A binding site made mostly of β-strands asks a binder to cover greasy side chains while satisfying the polar ones beside them. On this lipocalin-like domain-containing protein from Methylocystaceae, aromatic rings share the strands with threonines, a glutamine and several charged residues. The binder is a nanobody, numbered sequentially along its chain rather than by an antibody scheme. Structures and effects on binding alike are computed, not measured.

Target sequence: MFASHRACVSEIERQYADDQRRIAEKTVEADGSSRETSLETSGIERTGTNDVRYQATIWYHHGRVRTDLGKIETSHSFETRLQECKGAMLHMSGETGYTLSTFEPWKKSAP

Starting nanobody: DVQLQASGGGSVQAGGSLRLSCVASQNISRFTPVGWYRQVPGSQRERVALIGLKRAIYAGSVEGRFTISRDNAKNSIYLQMNNLKPEDSAVYYCRAKGSEEYWGQGTQVTVSS

Predicted starting complex, target first:
């Protein structure tokens, strides 16, 4: 529904830049809680003369201190993004999901 | 169109190991995330392990025992399953999603006590 193939690709470029701005390195709070957002993608790819594709997964990590258990409770969620320009037509799809909470394993340096 | 062929299931005693393989008919590095799911009769298919380009996540019931990996040269995804328990018995399916969703045909894992 764009005026041109170039206009469609510009929208994909805008979305890619927005997704890159979501990246947040892992931070750990004083209480041990944590948060991270990462982006996994091969970037914007030309798949034909008037065909462009952007496929990505955005990972969200949340660590919560469980003082009642002496553990870090970890959850992961994700959002997938697929955008394709076929000529001036933008096709979009995506999925969100999560894993059930896990407890972060006790890790010590091996001798 | 992508075809996924799952293999490596079988019967094993509790505490044993199995390695599942999923071979794709074309390069699956462009699908993210990819992973393994499992299902017992009468239950919903549950997510076991996912891997993106480099990050992997696991269901809590398998973390520390299972390892997902990929081998780009063989166009394959693997699930190494160690310290197997009877509750791990299920049909295991690999999945890849791009513009469409692709599933392997499943491979049966049976763990006896």
């Amino acid at each position: 529904m764009f005026a041109s193939h170039r206009a469609c690709v510009s929208e994909i470029e805008r979305q890619y830049a927005d997704d890159q701005r979501r990246i947040a390195e892992k931070t750990v709070e004083a209480d041990g809680s944590s948060r991270e957002t990462s982006l996994e993608t091969s970037g914007i790819e030309r798949t034909g003369t008037n065909d462009v594709r952007y496929q990505a997964t955005i990972w969200y990590h949340h660590g919560r201190v469980r003082t009642d258990l002496g553990k870090i409770e970890t959850s992961h969620s994700f959002e997938t993004r697929l955008q394709e320009c076929k000529g001036a037509m933008l096709h979009m799809s995506g999925e969100t999901g999560y894993t059930l909470s896990t407890f972060e394993p006790w890790k010590k340096s091996a001798p | 169109d992508v075809q996924l062929q799952a293999s490596g299931g079988g019967s094993v005693q509790a505490g044993g190991s199995l390695r599942l393989s999923c071979v794709a008919s074309q390069n699956i590095s462009r699908f993210t995330p990819v992973g393994w799911y499992r299902q017992v009769p009468g239950s919903q298919r549950e997510r076991v392990a996912l891997i993106g380009l480099k990050r992997a996540i696991y269901a809590g019931s398998v973390e520390g025992r299972f390892t997902i990996s990929r081998d780009n040269a063989k166009n394959s995804i693997y699930l190494q399953m160690n310290n197997l328990k009877p509750e791990d018995s299920a049909v295991y399916y690999c999945r890849a999603k791009g513009s469409e969703e692709y599933w392997g045909q499943g491979t049966q894992v049976t763990v006896s006590s």

Each design is made from, and compared with, the best so far, called the parent. The first is R30S+T32S+K54M. In CDR1, R30 lies against the like-charged target R53 and T32 hydrogen-bonds to target T57; in CDR2, the K54 backbone bonds to target E40. The variant's engagement with the target likely fades. It has no reliably modelled pose, so contacts cannot explain the loss, and the starting nanobody remains the parent.

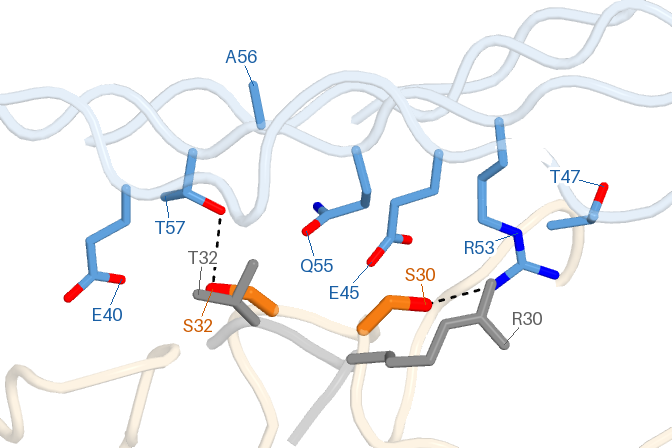
T32S and R30S near target R53, Q55 and T57, with old side chains gray, new ones orange and target residues blue. Here and below, any dashes link polar atoms that lie close in one sampled model; the discussion ignores those that don't recur across predictions.

K54F+R55D changes neighbouring residues whose backbones bond to target E40. Binder R55 also forms a salt bridge with target E36 and rests on target W59. With these mutations in place, the binder is predicted to underperform the parent. Its placement is uncertain, but an aspartate near the target's glutamates could plausibly be repelled.

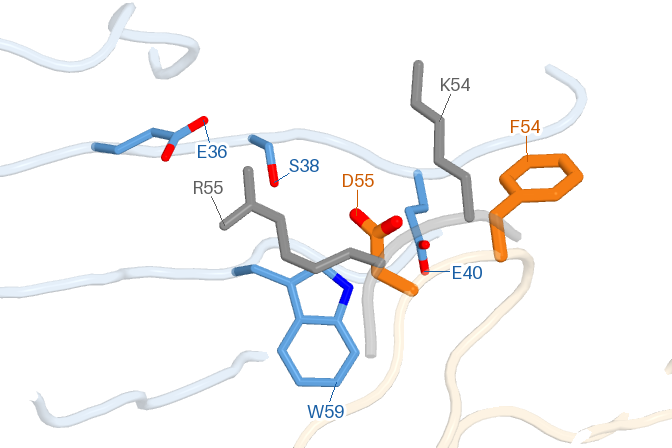
R55D and K54F beside target E36, E40 and W59.

T32N+L53I+R55Y alters the threonine bonded to target T57, the leucine lying against target E40 and T41, and the arginine paired with target E36. When these mutations enter the parent, predicted binding is weakened. No dependable pose emerges, and the cost cannot be assigned to any one of them.

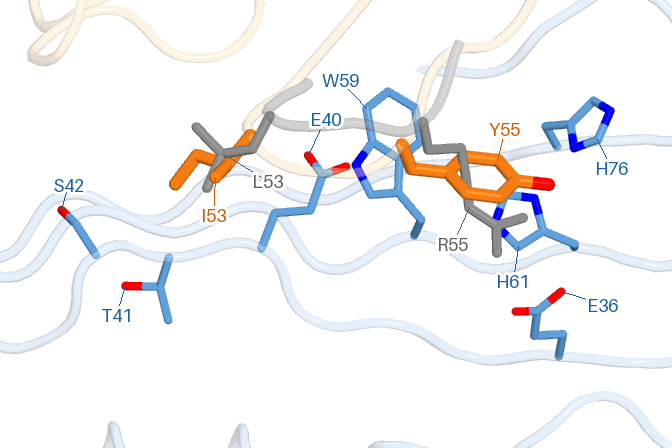
R55Y and L53I with target E36, E40, T41 and W59.

P33L+K54Y+R55K replaces a CDR1 proline that sits on target W59 and F78, along with K54 and R55 beside target E40. This variant's engagement with the target likely intensifies, and it becomes the parent. L33 keeps the aromatic contacts and reaches target T80, while Y54 keeps the backbone bond. K55 gives up the salt bridge but stays on target W59 and bonds to target H61. Binder T32 also switches its hydrogen bond from target T57 to Q55. Fuller packing by leucine may contribute, although the mutations are not separated here.

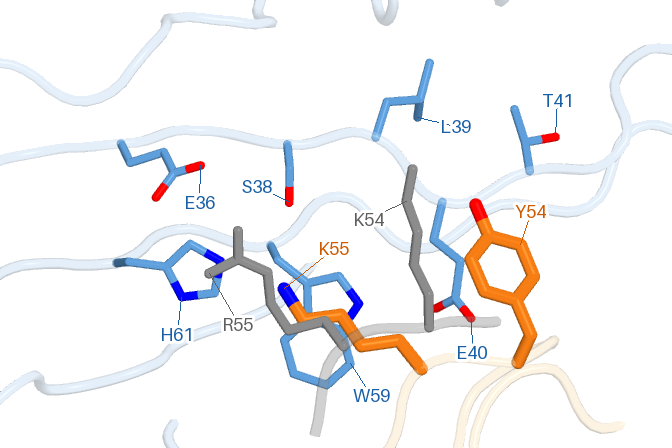
R55K and K54Y among target E36, E40, W59 and H61.

T32H+L33F+I57W puts rings at three positions. In the parent, T32 touches target Q55, A56 and T80, L33 covers target W59, F78 and T80, and I57 meets target W59 and H76. So modified, the binder is predicted to fall far short of the parent. It cannot be placed with confidence; crowding by the larger side chains is one possible cause.

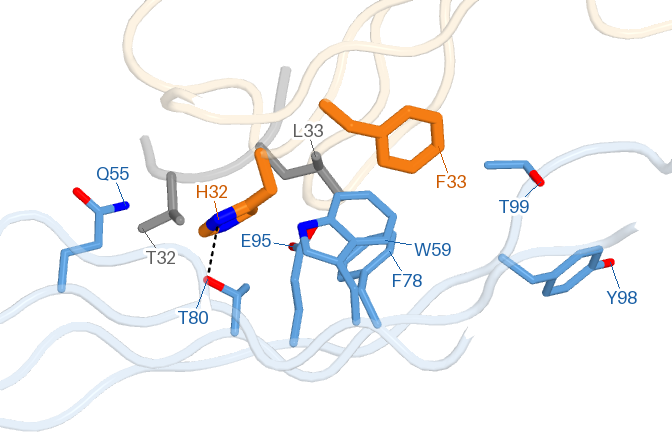
T32H and L33F near target Q55, W59, F78 and T80.

K55S shortens the lysine that lies on target W59 and bonds to target H61. With this change to the parent, modelled binding is weakened. Serine keeps the backbone bond to target E40 and adds a side-chain bond to it, but loses both ring partners. The new hydrogen bond apparently does not repay the loss of the long side chain's contacts.

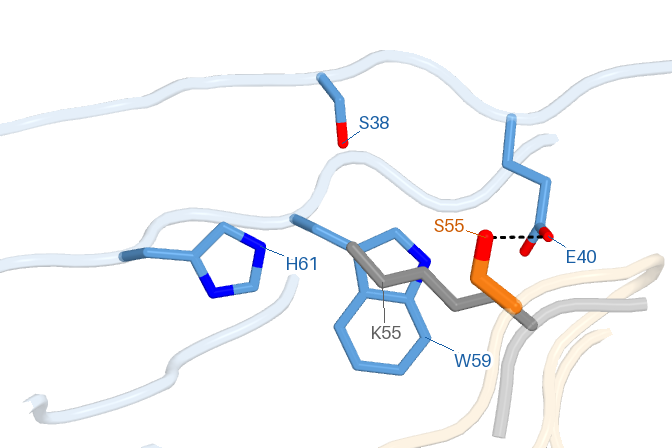
K55S with target S38, E40, W59 and H61.

T32N+L50Y+Y58S changes the threonine bonded to target Q55 and two peripheral residues: L50 grazes target F78 and T99, and Y58 brushes target L100 and T102. The variant's engagement likely fades sharply. With no trustworthy pose, the cause stays unresolved.

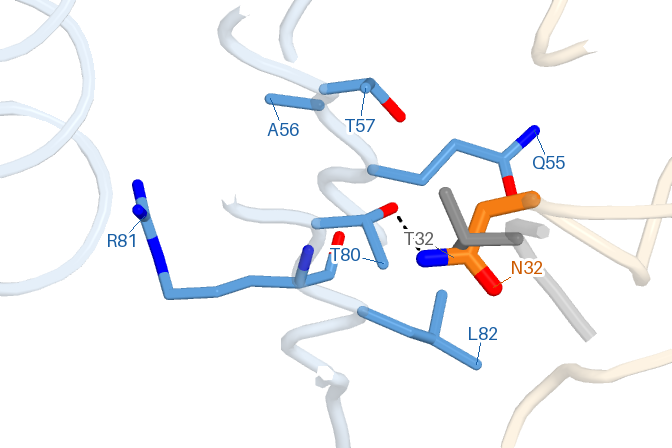
T32N beside target Q55, A56 and T80.

T32V swaps a hydroxyl for a methyl in the residue that bonds to target Q55 and nestles against target A56 and T80. With valine in place, the binder is expected to underperform the parent. V32 still touches target Q55 and T80 but loses the hydrogen bond and the contact with target A56. Because valine and threonine are nearly the same shape, the hydroxyl probably makes the difference.

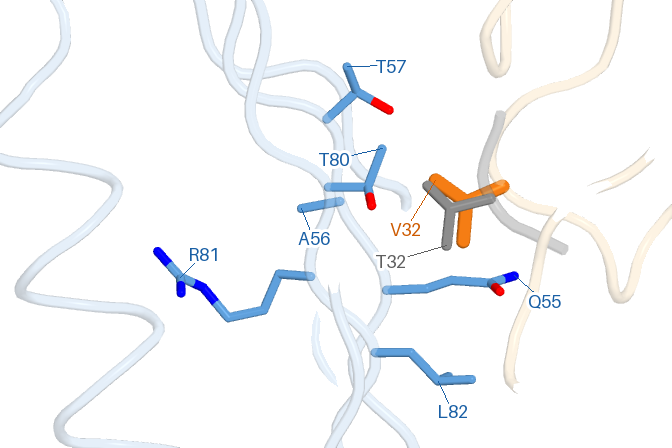
T32V with target Q55, A56, T80 and R81.

L53V trims the CDR2 leucine that lies against target E40, T41 and Q55 and bonds to that glutamate through its backbone. When it is introduced, predicted binding is greatly weakened. No clear pose results. Valine is shorter and branches closer to the backbone, so it may lose reach or disturb the loop; hydrophobicity alone seems insufficient here.

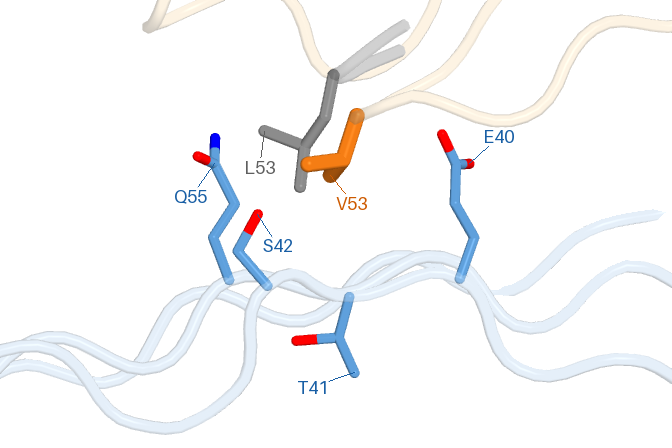
L53V near target E40, T41, S42 and Q55.

L33V makes the same substitution over target W59, F78 and T80. The variant's engagement with the target likely fades. Valine retains these partners, and binder R47 gains a contact with target Y98, so the contacts do not explain the decline. The smaller side chain may simply fill the space less well.

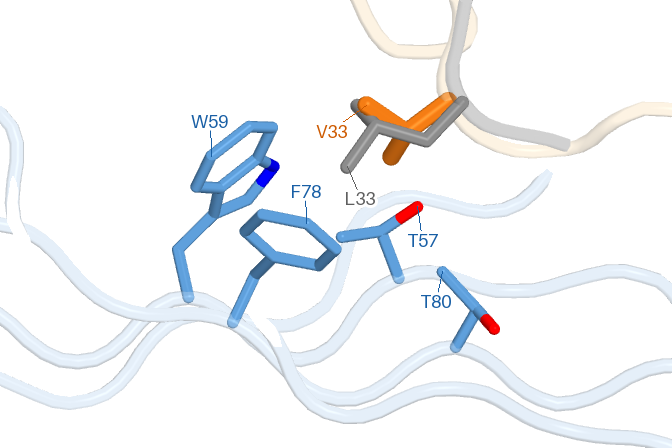
L33V against target T57, W59, F78 and T80.

L33P+L53E+K55I restores proline over target W59 and F78, puts an acid where leucine meets target E40, and replaces the lysine bonded to target H61. With these in place, the binder is predicted to trail the parent badly. Its pose is uncertain. Repulsion between binder E53 and target E40 is plausible, though either accompanying mutation could also contribute.

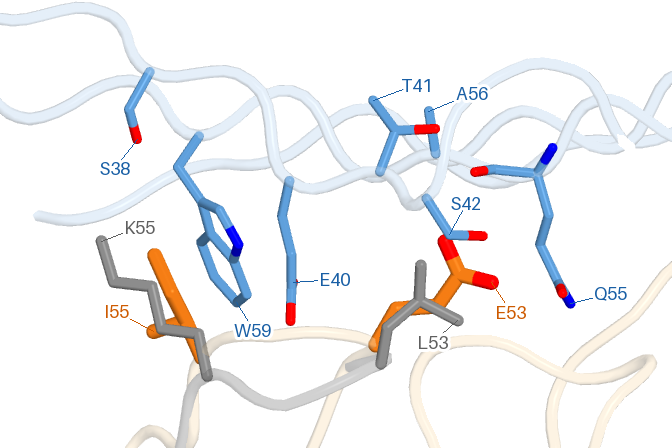
L53E and K55I, laid onto the parent's pose, near target E40, T41 and W59.

L50M+Y54I changes the leucine that skims target F78 and T99 and the tyrosine whose backbone bonds to target E40. When the pair enters the parent, computed binding is much weaker. M50 settles more closely on target F78, but I54 loses its hydrogen bond and hardly reaches target E40. A β-branched residue may distort the backbone at 54, although methionine's share in the loss is unknown.

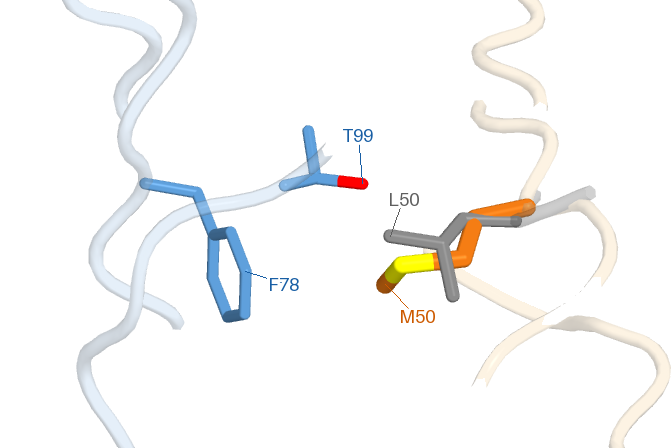
L50M beside target F78 and T99.

Y54M+K55I replaces neighbours that bond to target E40 through their backbones, the lysine also contacting target W59 and H61. The variant's engagement likely falls steeply. The backbone bonds survive, and I55 lies against target E40 and W59, but the bond to target H61 is gone. Putting a nonpolar group in place of a positive charge beside a glutamate may be costly, though the contacts hardly account for so large a drop.

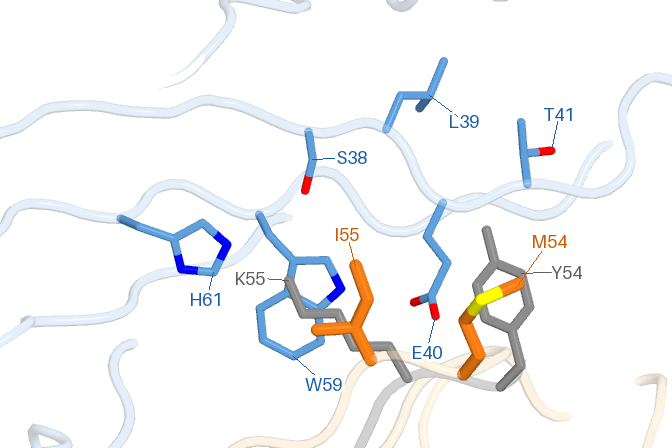
K55I and Y54M among target E40, W59 and H61.

L33W places the largest side chain where leucine covers target W59, F78 and T80. With tryptophan there, the binder is predicted to underperform the parent by a wide margin. No reliable pose is found. Taken with L33V, this suggests a space of limited size, which valine underfills and tryptophan overfills.

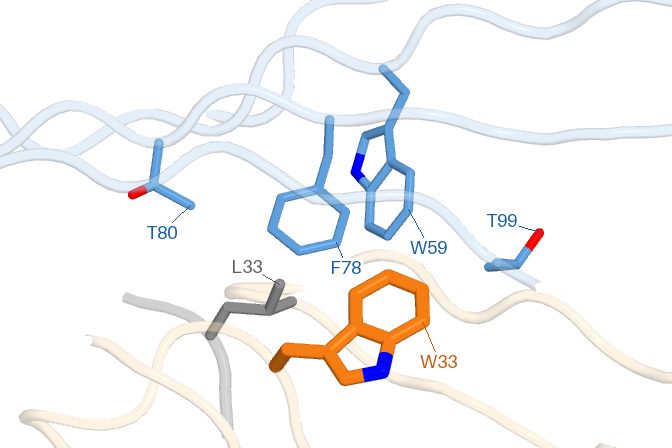
L33W with target W59, F78, T80 and T99.

Y54R+A59V changes the tyrosine whose backbone bonds to target E40 and an alanine just within reach of target L100. When these are introduced, predicted binding is improved, and both are carried forward. R54 keeps the backbone bond, and V59 lightly touches target L100 and S101. The contacts change too little to explain the gain, which could reflect a positive charge near the glutamate, a little more surface covered by valine, or both.

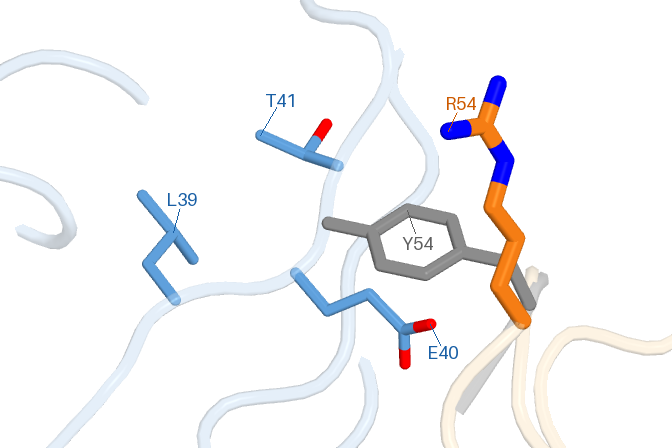
Y54R near target L39, E40 and T41.

G98L adds a side chain to a CDR3 glycine that only grazes target S93. The variant's engagement with the target likely intensifies, making it the new parent. L98 itself merely brushes target L82 and S93, but CDR1 gains contacts: S29 bonds to target R53, R30 leans on target L82, and T32 bonds to the backbone of target R81. The benefit may therefore be indirect, arising from a small change in how the nanobody sits.

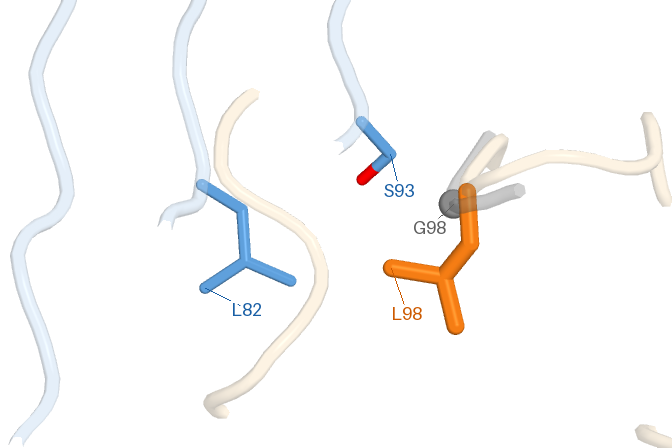
G98L beside target L82 and S93.

L33I+R54K+K55R makes three conservative exchanges. L33 covers target W59, F78 and T80, R54 now bonds to the backbone of target T41 as well as to target E40, and K55 rests on target W59. With these in place, the binder is expected to underperform the parent. I33 additionally reaches target T57, and R55 bonds to target S38 and H61, but K54 lacks the bond to target T41 and binder T32 leaves target A56. The added contacts apparently fail to offset those losses or a subtler change in fit.

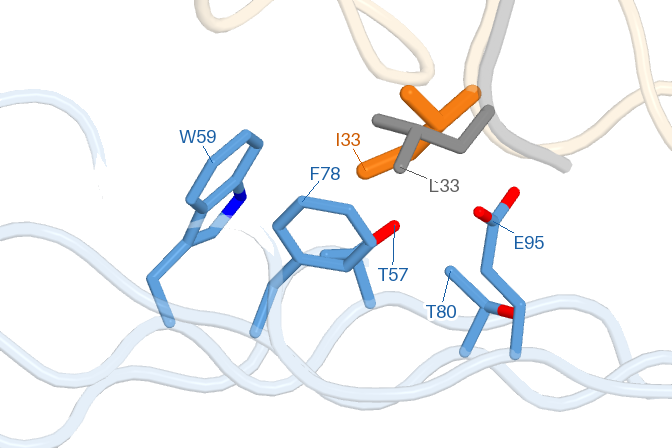
L33I against target T57, W59, F78 and T80.

T32S+K55S shrinks the threonine that touches target A56 and T80 and the lysine that lies on target W59. When both enter the parent, modelled binding is greatly weakened. The serines are well supplied with hydrogen bonds, S32 to target Q55, T57 and R81 and S55 to target E40. However, the packing at both positions disappears, as does the bond from binder S29 to target R53. As with K55S alone, polar contacts seem unable to replace close packing.

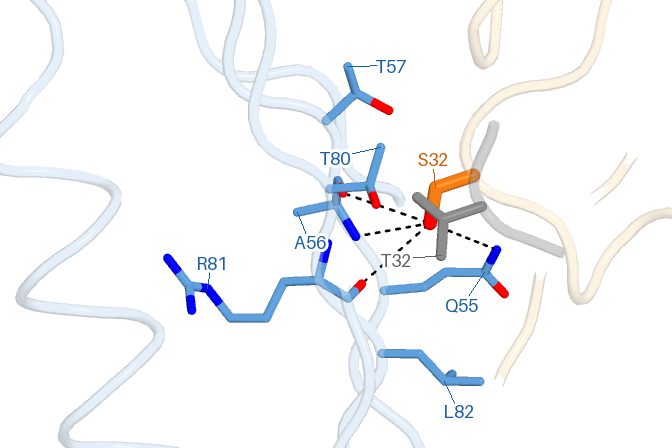
T32S among target Q55, A56, T57, T80 and R81.

R30S+I57P removes an arginine that sits near target R53, leans on target L82 and forms a salt bridge with target E84, along with an isoleucine touching target W59, H76 and L100. The variant's engagement likely fades markedly, and the parent stands. The pose is unresolved. Any relief of charge repulsion may be outweighed by the lost salt bridge and packing, or by proline's constraint on the backbone.

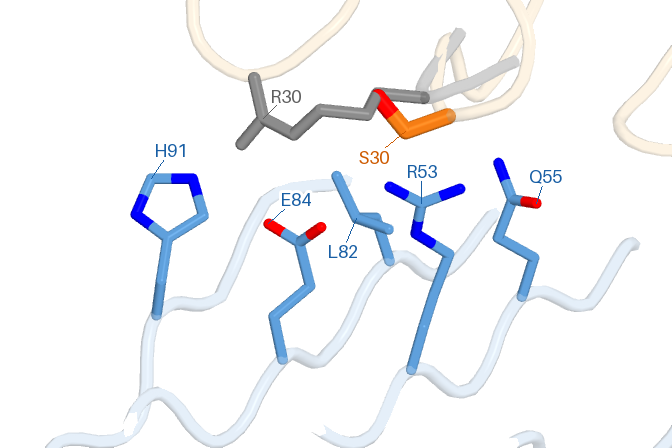
R30S, laid onto the parent's pose, near target R53, L82 and E84.

The best design overall is thus P33L+K54R+R55K+A59V+G98L relative to the start. It is predicted to bind far better than the starting nanobody, and its interface is modelled with confidence.

Final nanobody: DVQLQASGGGSVQAGGSLRLSCVASQNISRFTLVGWYRQVPGSQRERVALIGLRKAIYVGSVEGRFTISRDNAKNSIYLQMNNLKPEDSAVYYCRAKLSEEYWGQGTQVTVSS

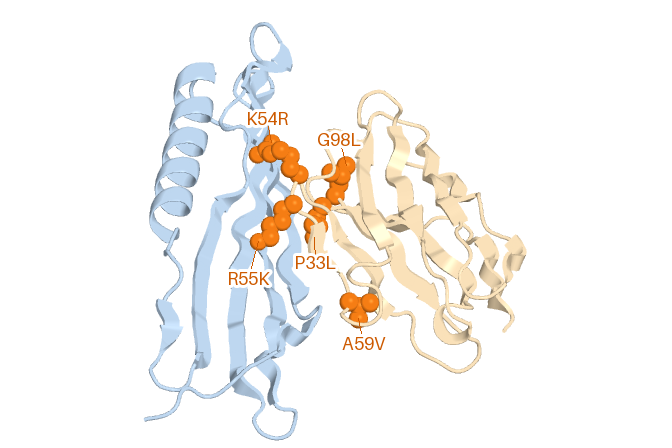
The final complex, with the target pale blue, the binder pale orange and side chains that differ from the start as orange spheres.

The predictions favor a binder that covers the target's W59 and F78 with medium-sized aliphatic side chains, here L33, L50 and I57. Leucine is the best residue tried at 33, and it is also preferred to valine at 53. Binder positions 53 to 55 hold target E40 through their backbones, with arginine at 54 and lysine at 55 in the best combination, the lysine's long chain lying on target W59. Position 32 favors threonine, which offers both a hydroxyl for target Q55 and a methyl for packing. At the edges, the favored design keeps salt bridges from R30 to target E84 and from R95 to target E95, and carries leucine rather than glycine at 98.

The predictions argue against a bulky ring at binder position 33, valine at 32, 33 or 53, and serine at 55, even where it adds a hydrogen bond. Acidic residues facing target E40 and isoleucine at binder position 54 or 55 also look unfavorable, although that evidence comes only from combined mutations.